# Reading a nanobody interface with a Pedobacter aspartyl protease

The target was an aspartyl protease from Pedobacter, possibly a single domain of the full protein. Its binding site combined polar loops around D16 and D36, a loop carrying the hydrophobic L67 and F68, strand residues such as H19 and V34, and a helix bearing V101 and A104.

Target sequence: MRPISIPLILISLQDDGFHLLVEIVVFGQKLFAVVDTGASRSVFDKTFVKEHLKELEHSEETQATTLFSTSSTLQAIIPTIKIGSLVLKDYETVALDLETVNQAYENLGHPPIIGILGSDLLLKYQAVINYKKMKLYLYR

Starting nanobody: QLQLVESGGGLVQAGGSMRLSCAASGSISGYLVGWHRQAPGKQRELVAAILGGVTNYDDSVKGRFTISRDNTKNTVYLQMNSLKVEDTAVYYCARSGSPLGFIGYWGQGTQVTVSS

Modelled complex:
Amino acid sequence: MRPISIPLILISLQDDGFHLLVEIVVFGQKLFAVVDTGASRSVFDKTFVKEHLKELEHSEETQATTLFSTSSTLQAIIPTIKIGSLVLKDYETVALDLETVNQAYENLGHPPIIGILGSDLLLKYQAVINYKKMKLYLYR
Amino acid sequence: QLQLVESGGGLVQAGGSMRLSCAASGSISGYLVGWHRQAPGKQRELVAAILGGVTNYDDSVKGRFTISRDNTKNTVYLQMNSLKVEDTAVYYCARSGSPLGFIGYWGQGTQVTVSS
Repeated sequence: MRPISIPLILISLQDDGFHLLVEIVVFGQKLFAVVDTGASRSVFDKTFVKEHLKELEHSEETQATTLFSTSSTLQAIIPTIKIGSLVLKDYETVALDLETVNQAYENLGHPPIIGILGSDLLLKYQAVINYKKMKLYLYR
Repeated sequence: QLQLVESGGGLVQAGGSMRLSCAASGSISGYLVGWHRQAPGKQRELVAAILGGVTNYDDSVKGRFTISRDNTKNTVYLQMNSLKVEDTAVYYCARSGSPLGFIGYWGQGTQVTVSS
């Protein structure tokens, strides 16, 4: 079975190491997400989700203390997420404030991210992170 | 297995200064690190966070508190100036579980008490 192959983009955080980005399509827009094998759940930026879901879905806000956010989380269903040729429909997710990460990225000259692809998604599609080829492979 | 150990807390008069340190047993490079605090009867709240040299602060501490890190020593610092009675809390060091993960590691906390 041939995998879905998506380019990885390595970005430097200077003295703080490196992160890996992939391009995804959400709400018809080509945007970036971080690939994070240590994140238990994939998440999306709360501001972006609220701006696009106000006319589509009923959303619930719950108060939660996260490690690095003082704002509430939002539970949401994203109608469509595309990762290469992989199409995810009615994706249940949690939306969090990603402003701190995006401020750091902007300061370092990197594009903002709309989300974090965590181990829930990566495990489901048997992800392979190939640093030699700088590719993410997903298996349907 | 990563351990975070805070130090530097104690009693200080309002208007005073205090520096907290957090020593990590492993690498903090590439991770989001920060300080949270919990006042009696309140929920734990973010105070400051740092990634890639970029800092973010809760509005209540902007201009008074400074977060920094020394990746060669695996240490995170919080310099607290112009302390107020409302800054009284247990302060916790935190590191993300993965570079941008949410569930991570907490220290045991260090008490900061600001007297009027």

Numbering runs sequentially along each chain, without an antibody scheme, and CDR1 to CDR3 are the nanobody's binding loops. All structures and changes in binding came from computation, not measurement. Each trial modified the current lead, the best design up to that point, and was compared with it.

## Trial 1: G101K

G101K in CDR3 lowered predicted affinity. The glycine backbone had hydrogen-bonded to target D36, whereas the lysine variant could not be placed reliably. A long side chain may have lacked room.

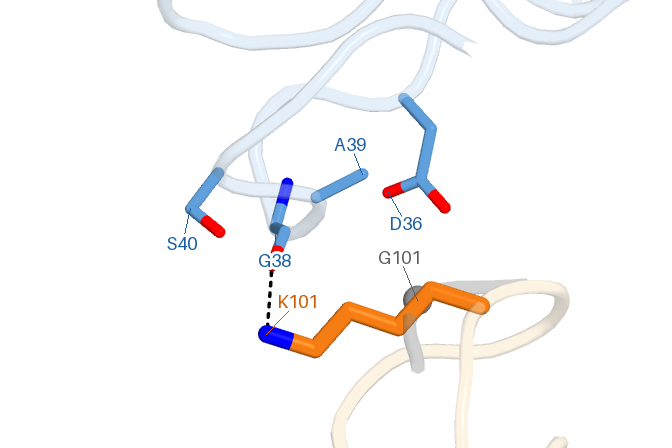
G101K near target D36, G38, A39 and S40, with the old residue gray, the new one orange and the target's residues blue. Only one of the repeated predictions is pictured each time, with dashes for its possible hydrogen bonds; a bond that most other predictions lack is treated as absent in the text.

## Trial 2: F102L

With F102L in CDR3, predicted affinity was essentially unchanged. Phenylalanine had rested against target V43 and L96, while leucine only grazed T66 and L96. The ring appeared dispensable, but the starting design remained the current lead.

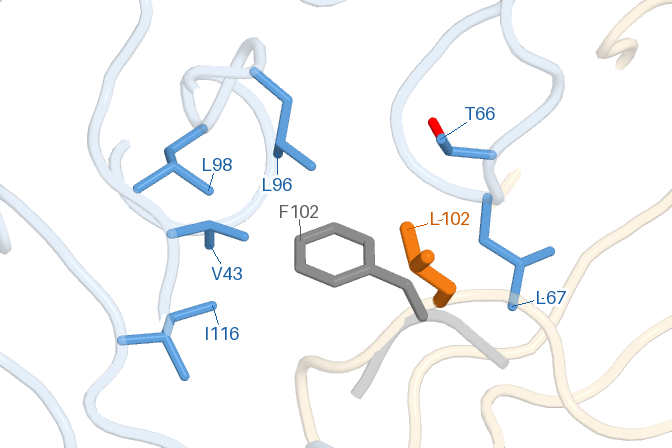
F102L beside target V43, T66 and L96.

## Trial 3: G53D+V54A

The CDR2 pair G53D+V54A was predicted to boost binding. Binder position 53 exchanged a faint contact with target D16 for one with N107, while position 54 shifted from target A104 and N107 to Q103 and A104. Neither mutation was tested alone, so neither could take the credit. Both entered the current lead.

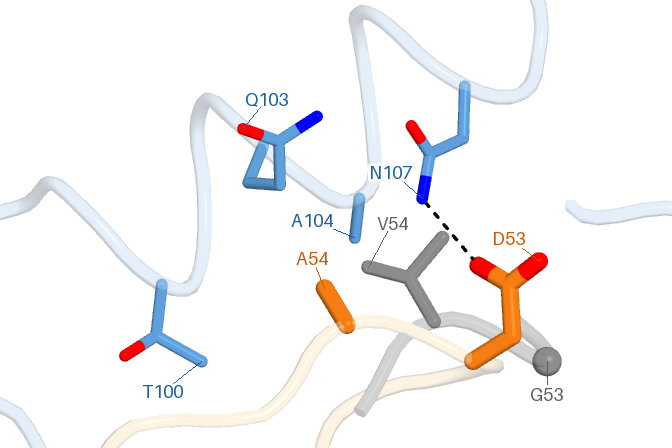
G53D+V54A near target Q103, A104 and N107.

## Trial 4: L51W

Predicted affinity held about level with L51W in CDR2. Leucine had met target V101 and A104; tryptophan kept A104 and reached L13, D16 and H19. Hydrogen bonds lost elsewhere, to target D16 and D36, may have offset the extra packing. Leucine stayed.

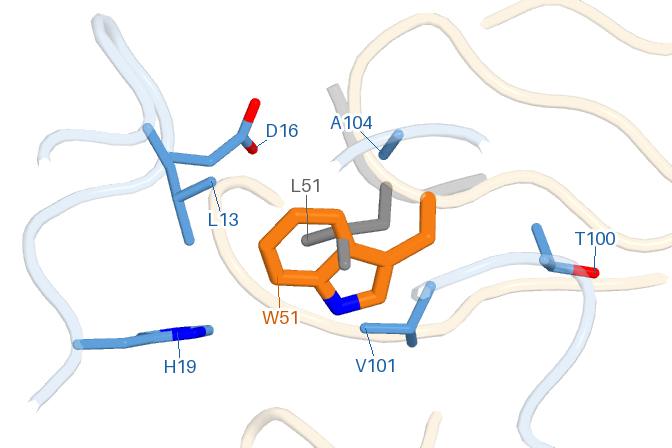
L51W among target L13, D16, H19 and A104.

## Trial 5: D58S+S96W

Predicted affinity fell with D58S+S96W, in CDR2 and CDR3 respectively. Binder D58 had leaned on target T70, and binder S96 had brushed target L67. Neither replacement made lasting contact, and the nanobody shifted, losing the hydrogen bond from its framework H36 to target T66.

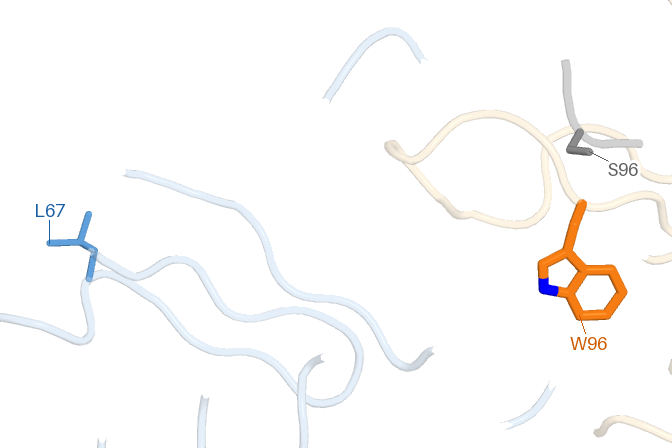
The S96W mutation near target L67.

## Trial 6: S29Y+G30Y

In CDR1, S29Y+G30Y was predicted to diminish binding. Both original residues had hydrogen-bonded to target D16. Binder Y29 only skimmed that loop, while binder Y30 lay against target D15, D16 and G17. Aromatic packing apparently did not make up for the lost bonds.

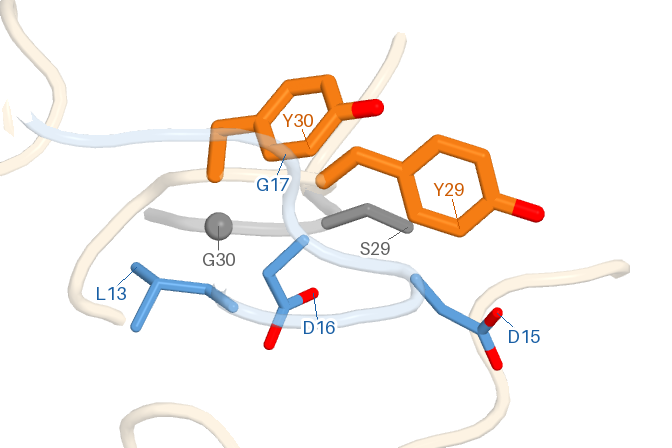
S29Y+G30Y beside target D15, D16 and G17.

## Trial 7: L51S

L51S in CDR2 sharply lowered predicted affinity. Leucine had covered target V101 and A104, and serine left the binding arrangement uncertain. A small polar group was probably a poor partner for this nonpolar patch.

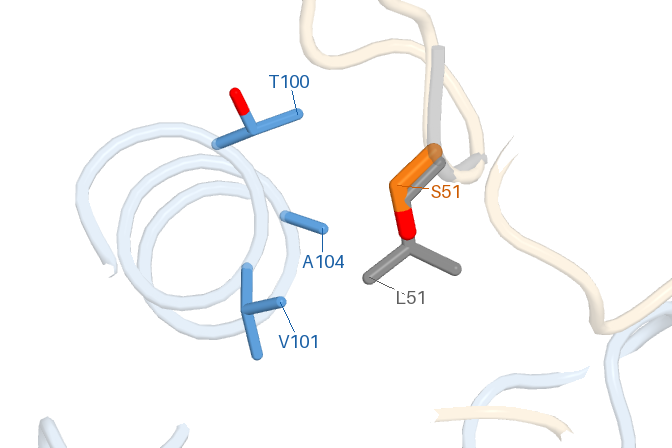
L51S near target T100, V101 and A104.

## Trial 8: L32W+G101L

Predicted affinity was lower for L32W+G101L, spanning CDR1 and CDR3. Tryptophan retained target L67 and F68 and added A104. The new leucine traded glycine's bond to target D36 for a backbone bond to L67 and packing against F68, V101 and I116. The nanobody moved and shed framework contacts, which may have outweighed these additions.

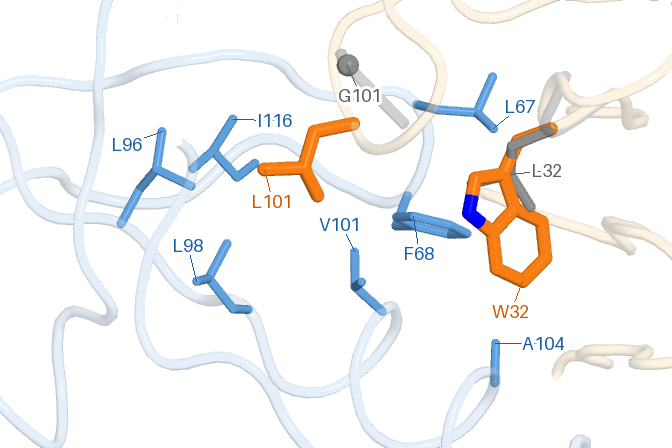
L32W+G101L near target L67, F68 and V101, with the old binder overlaid on the new pose.

## Trial 9: L51D

With L51D in CDR2, predicted affinity fell steeply. No dependable pose emerged once the leucine facing target V101 and A104 became aspartate. Together with the serine and tryptophan results, this suggested a need for hydrophobic bulk.

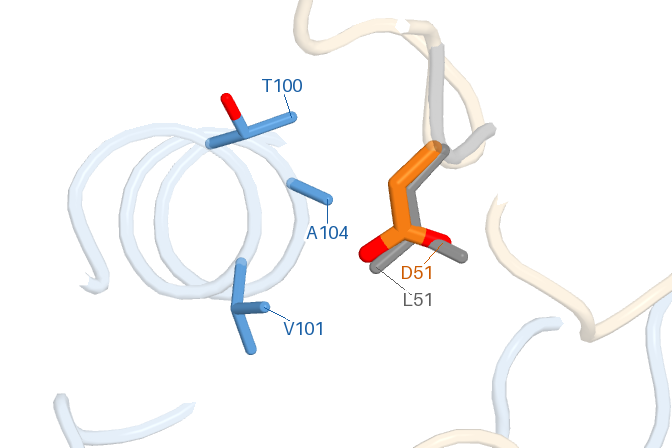
L51D overlaid on the earlier pose, beside target T100, V101 and A104.

## Trial 10: S29F+N56Y

S29F+N56Y, in CDR1 and CDR2, gave lower predicted affinity. Serine had hydrogen-bonded to target D16, and asparagine to target T100. The rings touched those same partners without bonding to them, a plausible cost, though the two mutations' effects were not separated.

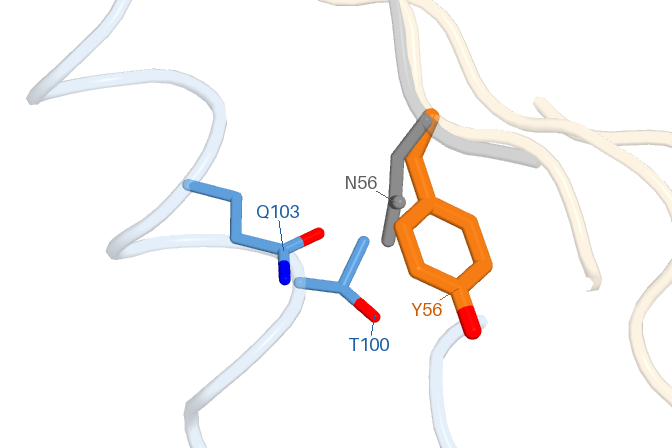
N56Y near target T100 and Q103, with the old binder overlaid on the new pose.

## Trial 11: S96W

On its own, S96W in CDR3 was predicted to diminish binding. Serine's light contact with target L67 vanished, tryptophan found no stable partner, and binder L32 lost target L67 and F68. The bulky ring seemed to disturb neighboring packing.

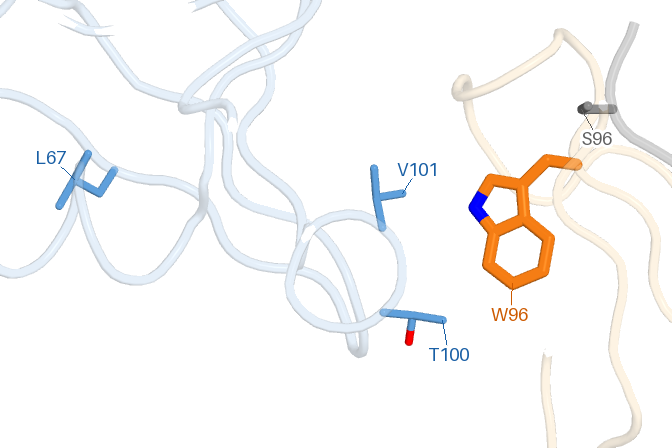
S96W with target L67, T100 and V101.

## Trial 12: G30A

Predicted affinity rose sharply with G30A in CDR1. Glycine's backbone had bonded to target D16; alanine sat against target G17 and made a backbone hydrogen bond to H19. Binder I103 gained a backbone bond to target T65, although binder R69 lost its salt bridge to target D16. The added methyl may have filled a small space or steadied the loop. G30A joined the current lead.

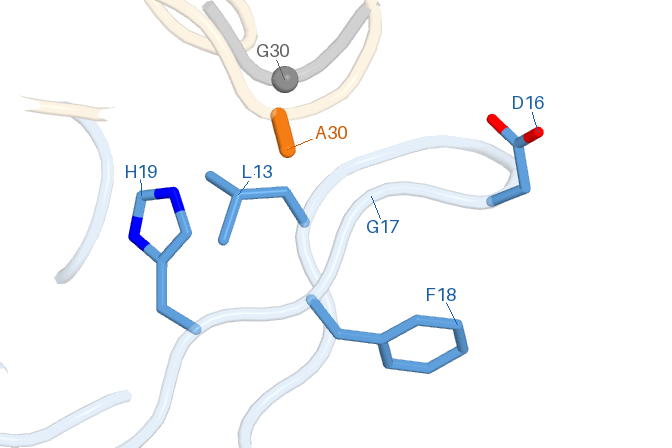
G30A beside target D16, G17 and H19.

## Trial 13: L100I

L100I in CDR3 lowered predicted affinity. Leucine had nestled among target H19, V34, F68, V101 and I116, with its backbone bonded to D36. Isoleucine lost the H19, F68 and D36 contacts, suggesting that branching nearer the backbone suited this pocket less well.

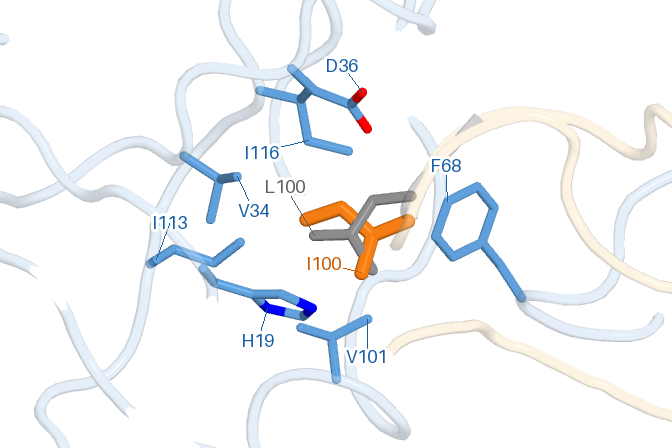
L100I among target H19, V34, D36, F68 and I116.

## Trial 14: R95I

Predicted affinity was lower with R95I in CDR3. Both side chains merely grazed target L67, so direct contacts did not explain the result. Elsewhere, hydrogen bonds to target G38 and T65 disappeared while one to D36 formed.

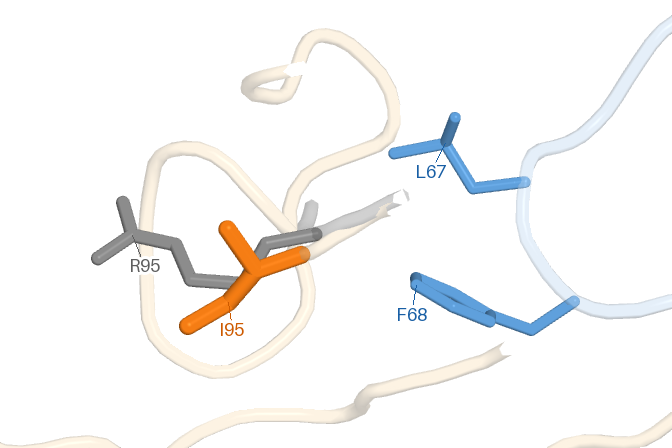
R95I near target L67 and F68.

## Trial 15: F102D

F102D in CDR3 was predicted to boost binding. In the current lead, phenylalanine had lain against target T66 and F68. Aspartate instead touched target A39 and hydrogen-bonded to the G38 backbone and to both the backbone and side chain of S40. Since leucine had earlier made little difference, the gain probably came from these polar contacts more than from removing the ring. F102D was carried forward.

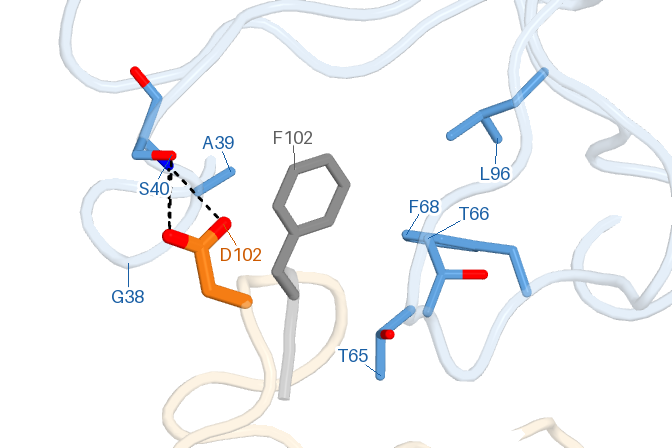
F102D with target G38, A39, S40, T66 and F68.

## Trial 16: L32A

Predicted affinity was much lower with L32A in CDR1. Leucine had spanned target L67 and F68, but alanine reached only L67, and binder H36 lost its bond to target T66. The shorter side chain likely loosened the hold on this loop.

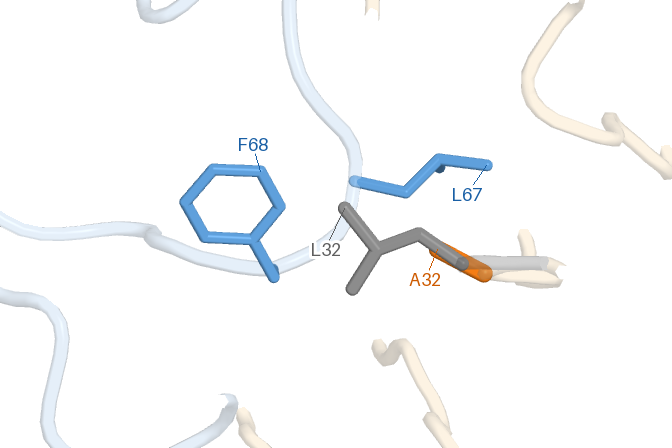
L32A beside target L67 and F68.

## Trial 17: L100Y

L100Y in CDR3 was predicted to diminish binding greatly. Tyrosine kept leucine's partners and added hydrogen bonds to target H19 and Y105, so its own contacts did not account for the fall. Fitting the larger ring may have strained the wider interface, where binder S29, H36 and A49 each lost an interaction.

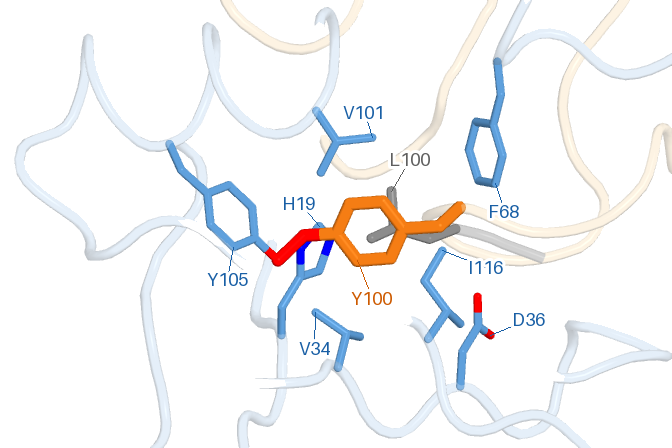
L100Y among target H19, V34, F68 and Y105.

## The final design: G30A+G53D+V54A+F102D

The top-ranked variant had much higher predicted affinity than the start, and its interface was modelled with confidence.

Final nanobody: QLQLVESGGGLVQAGGSMRLSCAASGSISAYLVGWHRQAPGKQRELVAAILGDATNYDDSVKGRFTISRDNTKNTVYLQMNSLKVEDTAVYYCARSGSPLGDIGYWGQGTQVTVSS

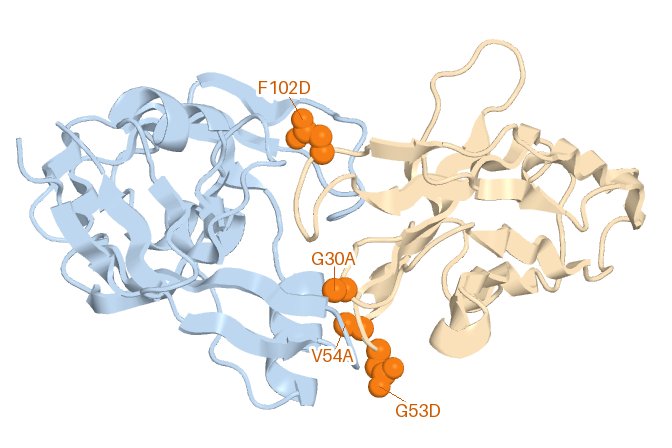
The final complex, with the target pale blue, the binder pale orange and side chains differing from the start as orange spheres.

## What this target wants from a binder

The predictions favored well-fitted hydrophobic anchors. Binder L100 filled the pocket around target V34, F68 and I116 better than isoleucine or tyrosine did. Binder position 32 needed enough reach for target L67 and F68, and position 51 needed a sizeable nonpolar side chain against the helix. Framework H36 and L46 also held the target's T65 to T70 loop, though neither was varied.

Around those anchors, the models preferred compact residues: alanine at binder position 30 beside target G17, aspartate at 102 bonding to target G38 and S40, and binder D53 with A54 as a pair. Binder S98 and the backbones of L100 and G101 engaged target D36.

The predictions argued against small polar residues at binder position 51, lysine at 101, tryptophan at 96, isoleucine at 95, and aromatic pairs that displaced hydrogen bonds at 29, 30 and 56. Extra contacts from a larger side chain brought no predicted gain when established ones were lost elsewhere.